Researcher: The starting design is an 80-residue minibinder against the bacterial toxin RelE. How does it sit?

Target: MRIIAVKNLKEFWERHPQAKNSLKSWHDETKKANWNNTQDIKKRYIRADFLKNNRVIFDISGNRCRLVVEINYNFKIVFIKFIGTHKEYEEIDPEMINEY

Starting binder: QSAAELIKFGELLGLDAQEEEGVKAFDKEMKYVMKTAKKYGQNKKQVRKFMKKHKKDFAKELGLKESVIDLLVDVYLALQ

Modelled complex:
């Protein structure tokens, strides 16, 4: 998959170094992946939540962080919509949020 | 080549040096999009719809205004 924008992950893990290895692992795995549907994701990420509009929520770093993405399966692109702590995630609408 | 034509268009719009780097990066992204579209059976109309849907994401990634993304998509697809 192509990932847009990776710099958002880098900016977050610079503020939260404890999440760095988990986010890099997710990034490296996702970059190599060829996802055709939600089941391909669920096989690897059993705790992922699937929302409307092809949005997916990943639990990162032992559930300390939430990663919200929007996936286009036809163009093989993952758009990062939100990365934050569990507390920050409680303050957003994961179906509607866009990165700033 | 497409990068040269897009850069000429950006000069006509009066884009600054940072925005011109965004135009070069836009050409690179569109090459990926068009290659992927060919591989998975998407036509130019579907590419335009995809770019329109995600123009905020591309605008932020590339450091360009959304209106500039719309124009660059039109120029790029016309060159194909």
């Amino acid at each position: 998959m192509r990932i847009i924008a990776v710099k958002n992950l880098k900016e977050f893990w610079e503020r939260h170094p404890q999440a760095k290895n988990s986010l890099k692992s997710w990034h490296d795995e996702t970059k190599k992946a060829n996802w055709n549907n939600t089941q391909d994701i669920k096989k690897r990420y059993i705790r992922a939540d699937f929302l409307k509009n092809n949005r997916v929520i990943f639990d990162i770093s032992g559930n300390r962080c939430r990663l919200v993405v929007e996936i286009n399966y036809n163009f093989k692109i993952v758009f990062i919509k939100f990365i934050g702590t569990h507390k920050e995630y409680e303050e957003i609408d994961p179906e509607m949020i866009n990165e700033y | 080549q497409s990068a040269a034509e897009l850069i000429k268009f950006g000069e006509l719009l009066g884009l600054d040096a940072q925005e011109e780097e965004g135009v070069k990066a836009f050409d690179k992204e569109m090459k990926y999009v068009m290659k992927t579209a060919k591989k998975y059976g998407q036509n130019k109309k579907q590419v335009r719809k995809f770019m329109k849907k995600h123009k905020k994401d591309f605008a932020k990634e590339l450091g360009l205004k959304e209106s500039v993304i719309d124009l660059l998509v039109d120029v790029y697809l016309a060159l194909q």

Modeller: The contacts and outcomes here come from computed structures judged at the interface, not from measurements. The binder's second and third helices lie across the target's strands and loops. Binder Val33, Thr36, Gln42, Val47 and Phe50 surround target Phe75, while binder Phe50, His54, Asp57 and Phe58 cover target Phe79. Binder Tyr32 hydrogen-bonds to the target backbone, and binder Glu29 and Asp57 form salt bridges with target Arg2 and Lys81, respectively.

Researcher: With that as the template, can I order glutamine in place of Lys60 without losing binding?

Modeller: Yes, predicted binding improves. Lysine lay against target Tyr100 and hydrogen-bonded to its backbone. Glutamine gives up that bond but keeps the contact, touches target Lys7 and hydrogen-bonds to target Asn8. A neutral amide may suit the positive neighbour better. Binder Lys53 and Glu61 also gain salt bridges with target Glu70 and Arg2. This variant becomes the template.

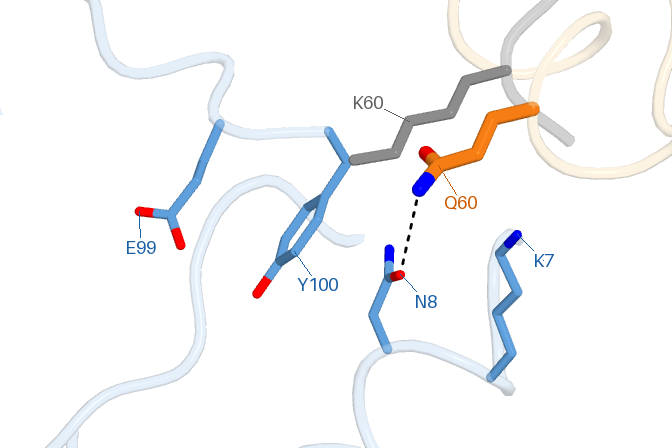
Glutamine (orange) in place of Lys60 (gray), with target Lys7, Asn8, Glu99 and Tyr100 in blue. Throughout, dashed lines are the polar contacts of just the one model drawn; some don't hold up in repeat predictions, and the text doesn't count them.

Researcher: I'm curious whether histidine in place of Phe50, with lysine in place of Glu61, holds the target more firmly.

Modeller: No, far less firmly in the prediction, and no reliable arrangement emerges. Phe50 nestled among target Asn72, Phe75, Ile77 and Phe79, and Glu61 paired with target Arg2. Either a polar ring in that greasy patch or the reversed charge could be responsible.

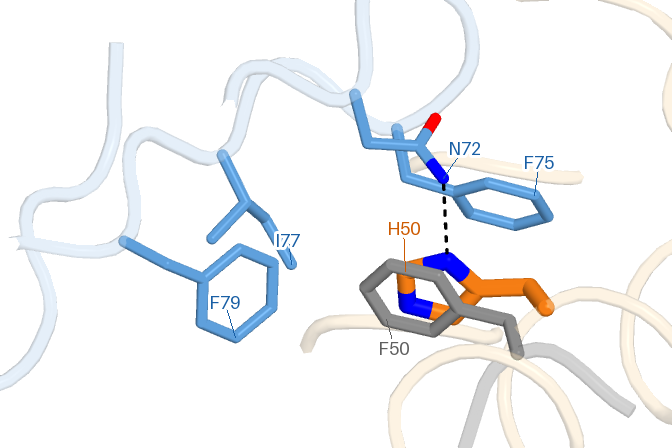
Histidine in place of Phe50, with target Asn72, Phe75, Ile77 and Phe79.

Researcher: Does arginine in place of Glu29, with valine in place of Ala37, make the association less stable?

Modeller: Yes, it is predicted to be far less stable, with the binder's placement uncertain. Ala37 only grazed target Phe75, whereas Glu29 paired with target Arg2. Repulsion between arginines is plausible, though the swaps aren't separated.

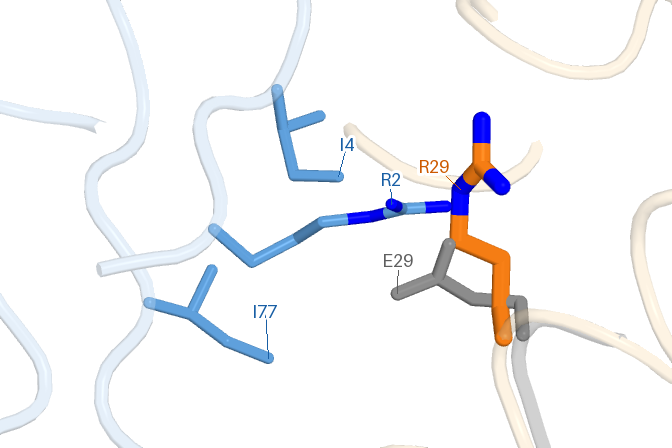
Arginine in place of Glu29, with target Arg2, Ile4 and Ile77.

Researcher: Say we put methionine in place of Tyr32. Gain, loss or no real change?

Modeller: No real change is predicted, so the template stays. Methionine still rests on target Arg2, but loses tyrosine's contact with target Ile77 and its hydrogen bonds to the backbone of target Phe75 and Lys76. Two polar links elsewhere also go. The contacts don't explain why this costs so little.

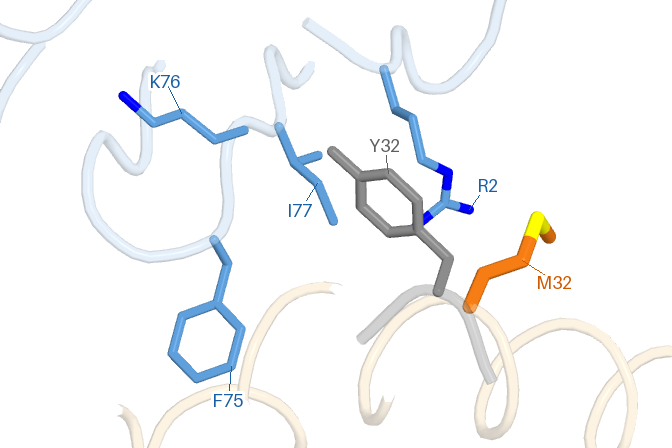
Methionine in place of Tyr32, with target Arg2, Phe75, Lys76 and Ile77.

Researcher: Determine whether binding rises with aspartate in place of Lys28.

Modeller: No, computed binding stays flat. Neither side chain makes lasting contact with the target here, which probably explains the indifference to charge. The template is unchanged.

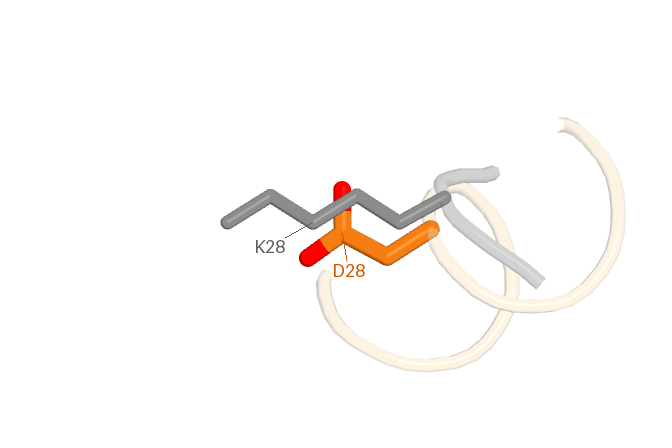
Aspartate in place of Lys28, with no target residue near enough to draw.

Researcher: How does valine in place of Thr36, with tyrosine in place of Gln42, alter the interaction?

Modeller: The modelled interaction is enhanced. Valine keeps threonine's contact with target Phe75 but leaves target Lys76. In the binder's loop, tyrosine touches target Asn74 and Phe75 as glutamine did, adding a hydrogen bond to that asparagine's backbone. Together they may give Phe75 a more hydrophobic surround. Binder His54 gains a hydrogen bond to target Asn72, although binder Lys53 and Gln60 lose their recently gained contacts. Both swaps enter the template.

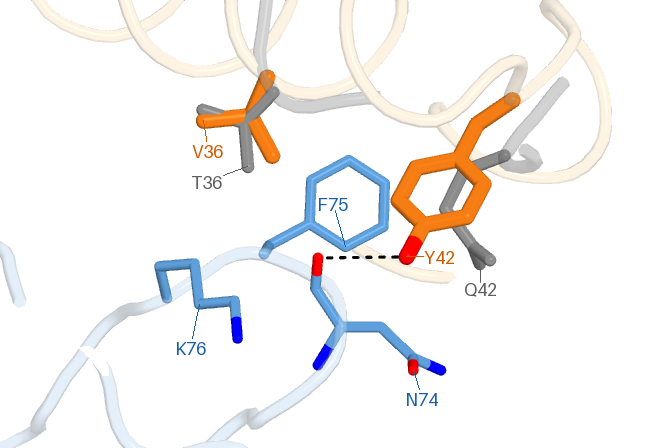
Tyrosine in place of Gln42 and valine in place of Thr36, with target Asn74, Phe75 and Lys76.

Researcher: Can I order leucine in place of Phe50, with threonine in place of Lys53, without losing binding?

Modeller: Yes, binding is expected to hold steady. Leucine keeps target Asn72, Phe75 and Ile77 within reach but loses target Phe79, and binder His54 loses its hydrogen bond. Neither residue at binder position 53 makes steady contact. A smaller hydrophobic side chain seems adequate at 50, but neither swap is kept.

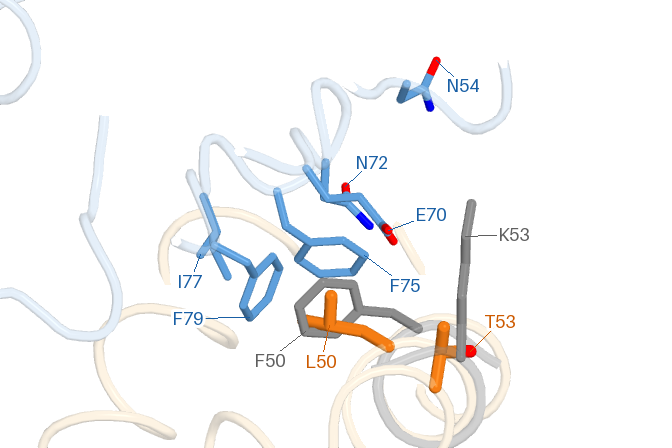
Leucine in place of Phe50 and threonine in place of Lys53, with target Glu70, Asn72, Phe75, Ile77 and Phe79.

Researcher: Would tryptophan in place of Tyr42, with serine in place of Phe50, hold the target more firmly than the template does?

Modeller: No, the predicted hold is much weaker, without a dependable pose. Serine is probably too small and polar to replace phenylalanine against target Phe75, Ile77 and Phe79. Tryptophan might also disturb the backbone bond to target Asn74.

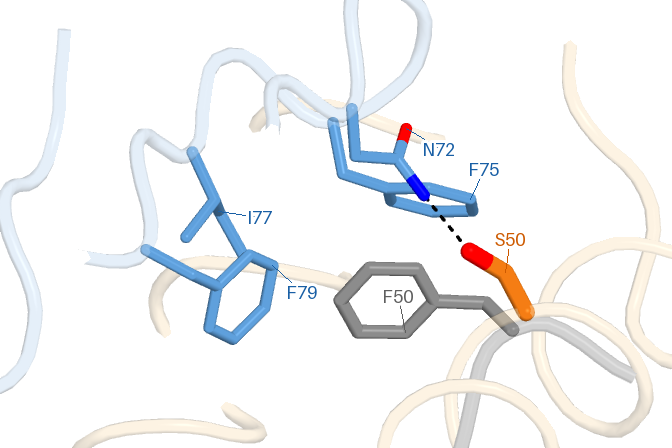
Serine in place of Phe50, with target Asn72, Phe75, Ile77 and Phe79.

Researcher: Does glutamine in place of Tyr32, with threonine in place of Tyr40, destabilize the association?

Modeller: Yes, greatly, as modelled. Glutamine merely brushes target Arg2, losing tyrosine's backbone bonds and packing, while threonine loses Tyr40's contact with target Lys76. Since methionine was tolerated at 32 without those bonds, lost packing at one or both positions is the likelier cause.

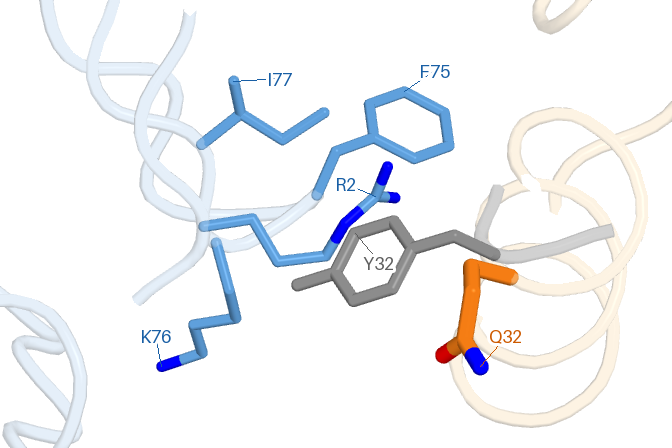
Glutamine in place of Tyr32, with target Arg2, Phe75, Lys76 and Ile77.

Researcher: Say we engineered leucine in place of Tyr32 and phenylalanine in place of His54. Gain, loss or no real change?

Modeller: A large predicted loss. Leucine retains only the contact with target Arg2. Phenylalanine touches target Glu70, Asn72 and Phe79 but cannot make histidine's hydrogen bond to Asn72. A nonpolar ring may suit that partly polar spot poorly, though either swap could be at fault.

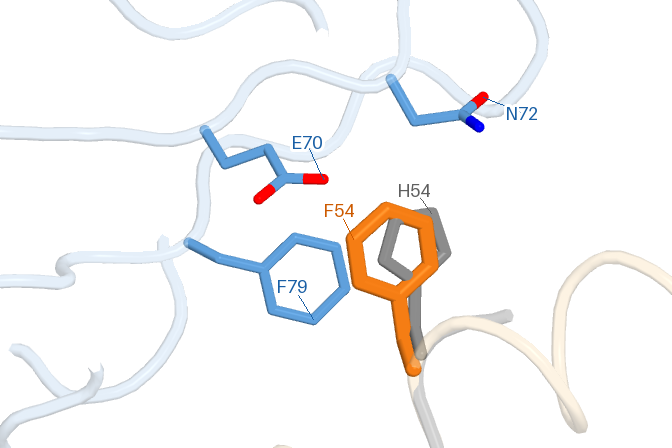
Phenylalanine in place of His54, with target Glu70, Asn72 and Phe79.

Researcher: Determine whether binding rises with methionine in place of Val33 and tyrosine in place of Phe50.

Modeller: No, computed binding falls sharply. Methionine keeps valine's contact with target Phe75 and adds target Ile77, while tyrosine loses target Ile77 and Phe79. Binder His54 also loses its hydrogen bond. The hydroxyl may be awkward to bury, or the two larger side chains may crowd each other.

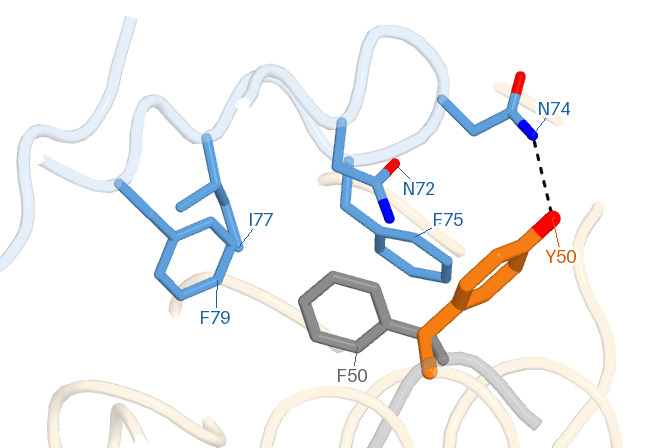
Tyrosine in place of Phe50, with target Asn72, Phe75, Ile77 and Phe79.

Researcher: State how aspartate in place of Lys28, with isoleucine in place of Glu29, alters the interaction.

Modeller: The predicted interaction is enhanced. In the template, Lys28 sat near the like charge of target Arg2, which paired with Glu29. Now aspartate supplies that salt bridge, and isoleucine makes hydrophobic contact with target Ile4. Binder Tyr32 adds a backbone bond to target Arg2 and contact with target Lys76. Aspartate alone changed little in an earlier template, so the swaps may cooperate. Both are carried forward.

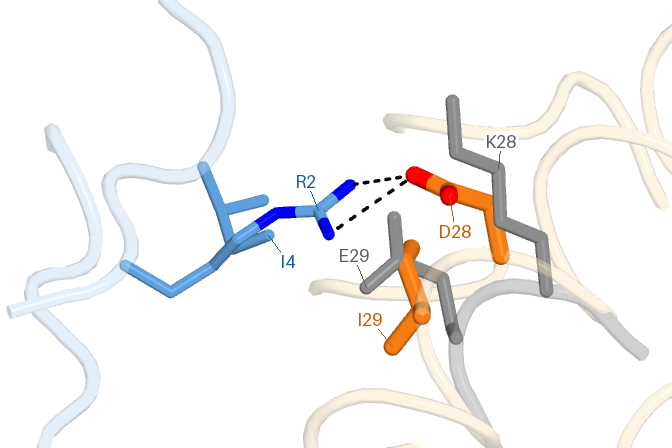
Isoleucine in place of Glu29 and aspartate in place of Lys28, with target Arg2 and Ile4.

Researcher: Can I order tyrosine in place of Val36, with methionine in place of Glu61, without losing binding?

Modeller: No, binding is expected to drop steeply. Tyrosine reaches target Lys76 as well as Phe75, but methionine loses glutamate's hydrogen bond to the backbone of target Ala5. Binder Ile29 leaves target Ile4, and binder His54 loses its bond, suggesting that extra bulk shifts the fit.

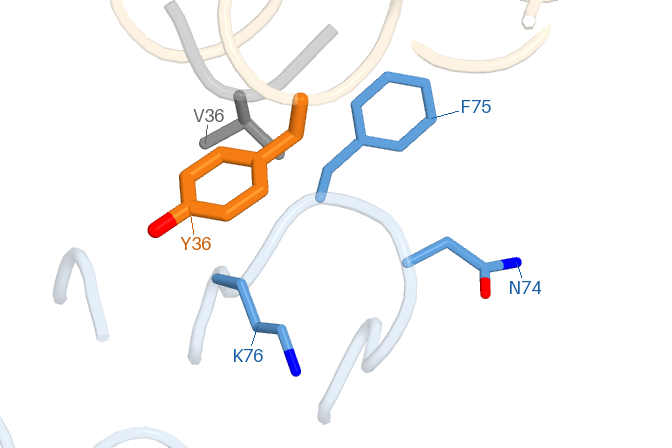
Tyrosine in place of Val36, with target Asn74, Phe75 and Lys76.

Researcher: I wonder whether glycine in place of Lys56, with glutamine in place of Phe58, leaves the target bound more firmly.

Modeller: No, much less firmly by prediction, with no convincing placement. Lys56 hardly reached target Asn98, but Phe58 lay against target Phe79. Glutamine may spoil that aromatic packing, and glycine may loosen the third helix.

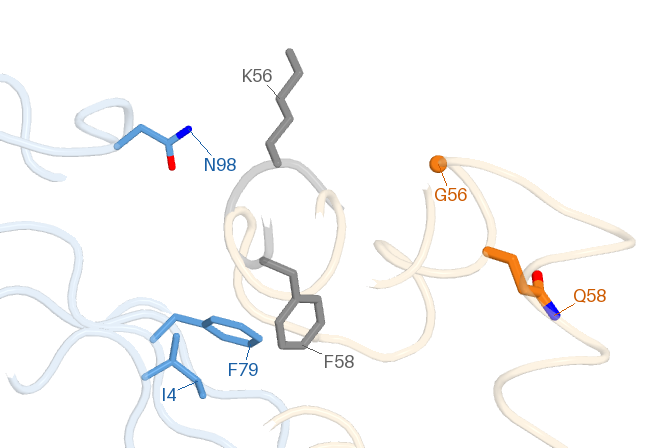
Glutamine in place of Phe58 and glycine in place of Lys56, laid onto the template's pose, with target Ile4, Phe79 and Asn98.

Researcher: Does glutamate in place of Asp28, with glutamine in place of Asp57, make the association less stable?

Modeller: Yes, modelled stability is far lower, and the pose is unresolved. The aspartates paired with target Arg2 and Lys81, respectively. Glutamine removes the charge facing the lysine, while glutamate keeps its charge but may be too long. Their shares can't be separated.

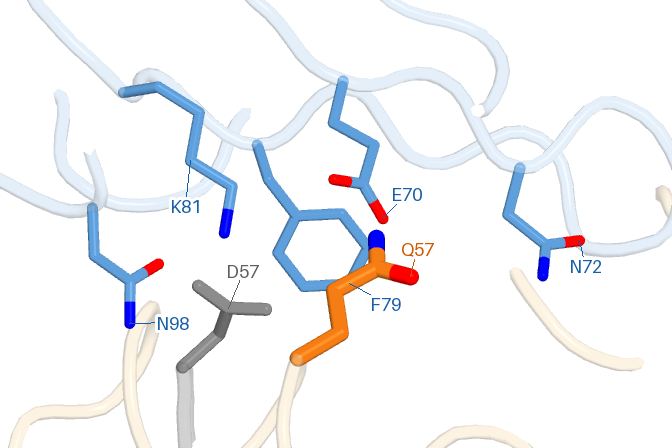
Glutamine in place of Asp57, laid onto the template's pose, with target residues including Phe79 and Lys81.

Researcher: Suppose we put tryptophan in place of Tyr40 and aspartate in place of Phe58. Gain, loss or no real change?

Modeller: A heavy computed loss, with no trustworthy pose. Tyr40 leaned on target Lys76, and Phe58 on target Phe79. Burying a charge beside that phenylalanine is probably costly, though tryptophan's bulk could contribute.

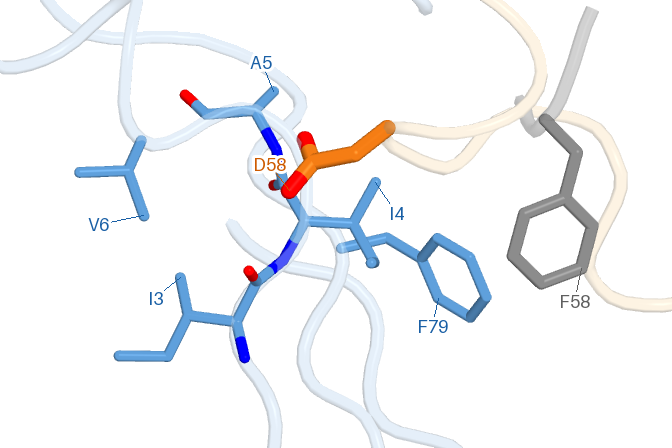
Aspartate in place of Phe58, laid onto the template's pose, with target Ile4, Ala5, Val6 and Phe79.

Researcher: Determine whether binding rises with arginine in place of Gln46 and tyrosine in place of Phe58.

Modeller: No, predicted binding falls a long way. Arginine rests against target Phe75, which glutamine only skimmed, and tyrosine keeps target Phe79 while adding target Ile4. Binder His54 loses its hydrogen bond, but that was tolerated before, so the contacts don't explain the fall.

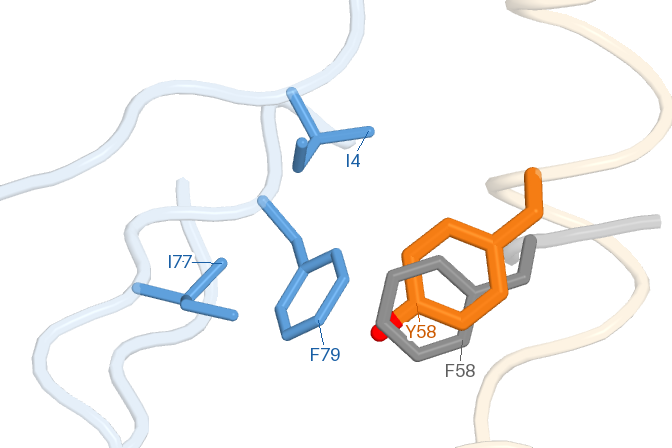
Tyrosine in place of Phe58, with target Ile4, Ile77 and Phe79.

Researcher: How does arginine in place of Gln46 alter the interaction on its own?

Modeller: The modelled interaction is greatly diminished, and the binder cannot be placed reliably. A long, charged side chain may fit poorly beside target Phe75, where glutamine made little contact. This swap could account for the previous loss, leaving the effect of tyrosine at 58 unknown.

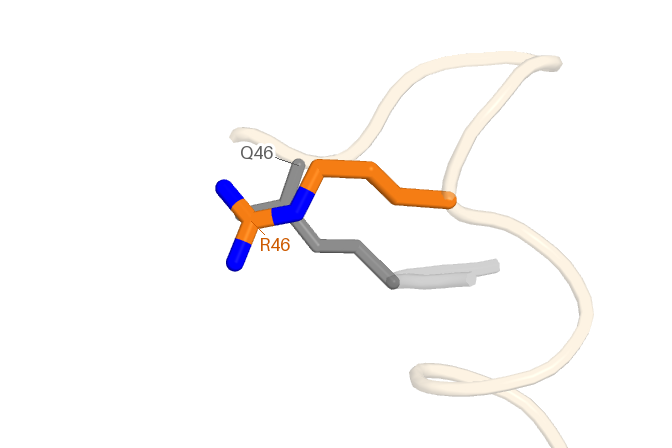
Arginine in place of Gln46, laid onto the template's pose, with no target residue near enough to draw.

Researcher: Can I order valine in place of Ile29, with leucine in place of Tyr32, without losing binding?

Modeller: No, a large drop is predicted. The shorter valine no longer holds target Ile4. Leucine loses tyrosine's bonds and packing, scarcely reaching target Arg2, and binder Asp28 loses its salt bridge. This whole stretch of the second helix appears to disengage.

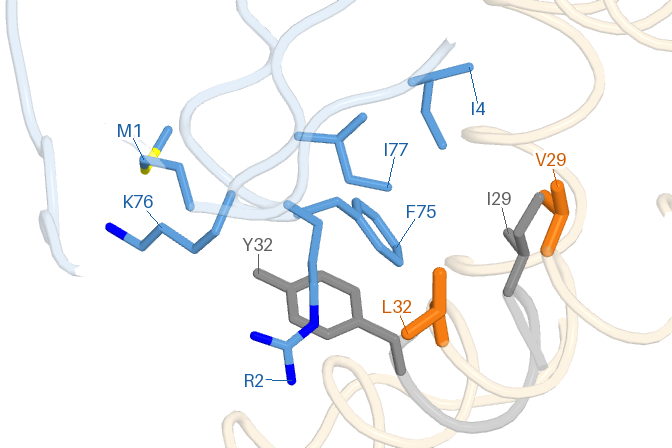
Leucine in place of Tyr32 and valine in place of Ile29, with target Arg2, Ile4, Lys76 and Ile77.

Researcher: Which design is best overall?

Modeller: The template carrying Asp28, Ile29, Val36, Tyr42 and Gln60. It is predicted to bind far better than the starting design, with a confidently modelled interface.

Final binder: QSAAELIKFGELLGLDAQEEEGVKAFDDIMKYVMKVAKKYGYNKKQVRKFMKKHKKDFAQELGLKESVIDLLVDVYLALQ

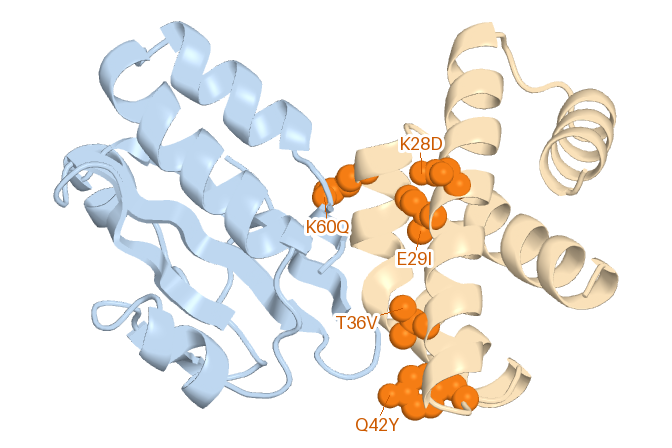
The final complex, with the target pale blue, the binder pale orange and the changed side chains as orange spheres.

Researcher: What does this target want from a binder?

Modeller: The predictions favor a hydrophobic cover over target Phe75, Ile77 and Phe79, supplied by binder Val33, Val36, Val47, Phe50 and Phe58, with leucine tolerated at 50. Binder Tyr32, Tyr40 and Tyr42 extend that packing, with 32 and 42 also bonding to the target backbone, although methionine served about as well at 32 in an earlier template.

Around this core, they favor acidic residues at binder 28 and 57 facing target Arg2 and Lys81, isoleucine at 29 against target Ile4, and hydrogen-bonding side chains at 54 and 61 for target Asn72 and the backbone of target Ala5. Glutamine is preferred to lysine at binder 60, though its new contacts did not persist.

They disfavor arginine at binder 46. They also argue against strongly polar or charged residues at 50 and 58, positive charges facing target Arg2, and reduced packing around binder 29, 32 and 40, but those cautions rest on paired swaps and are less certain.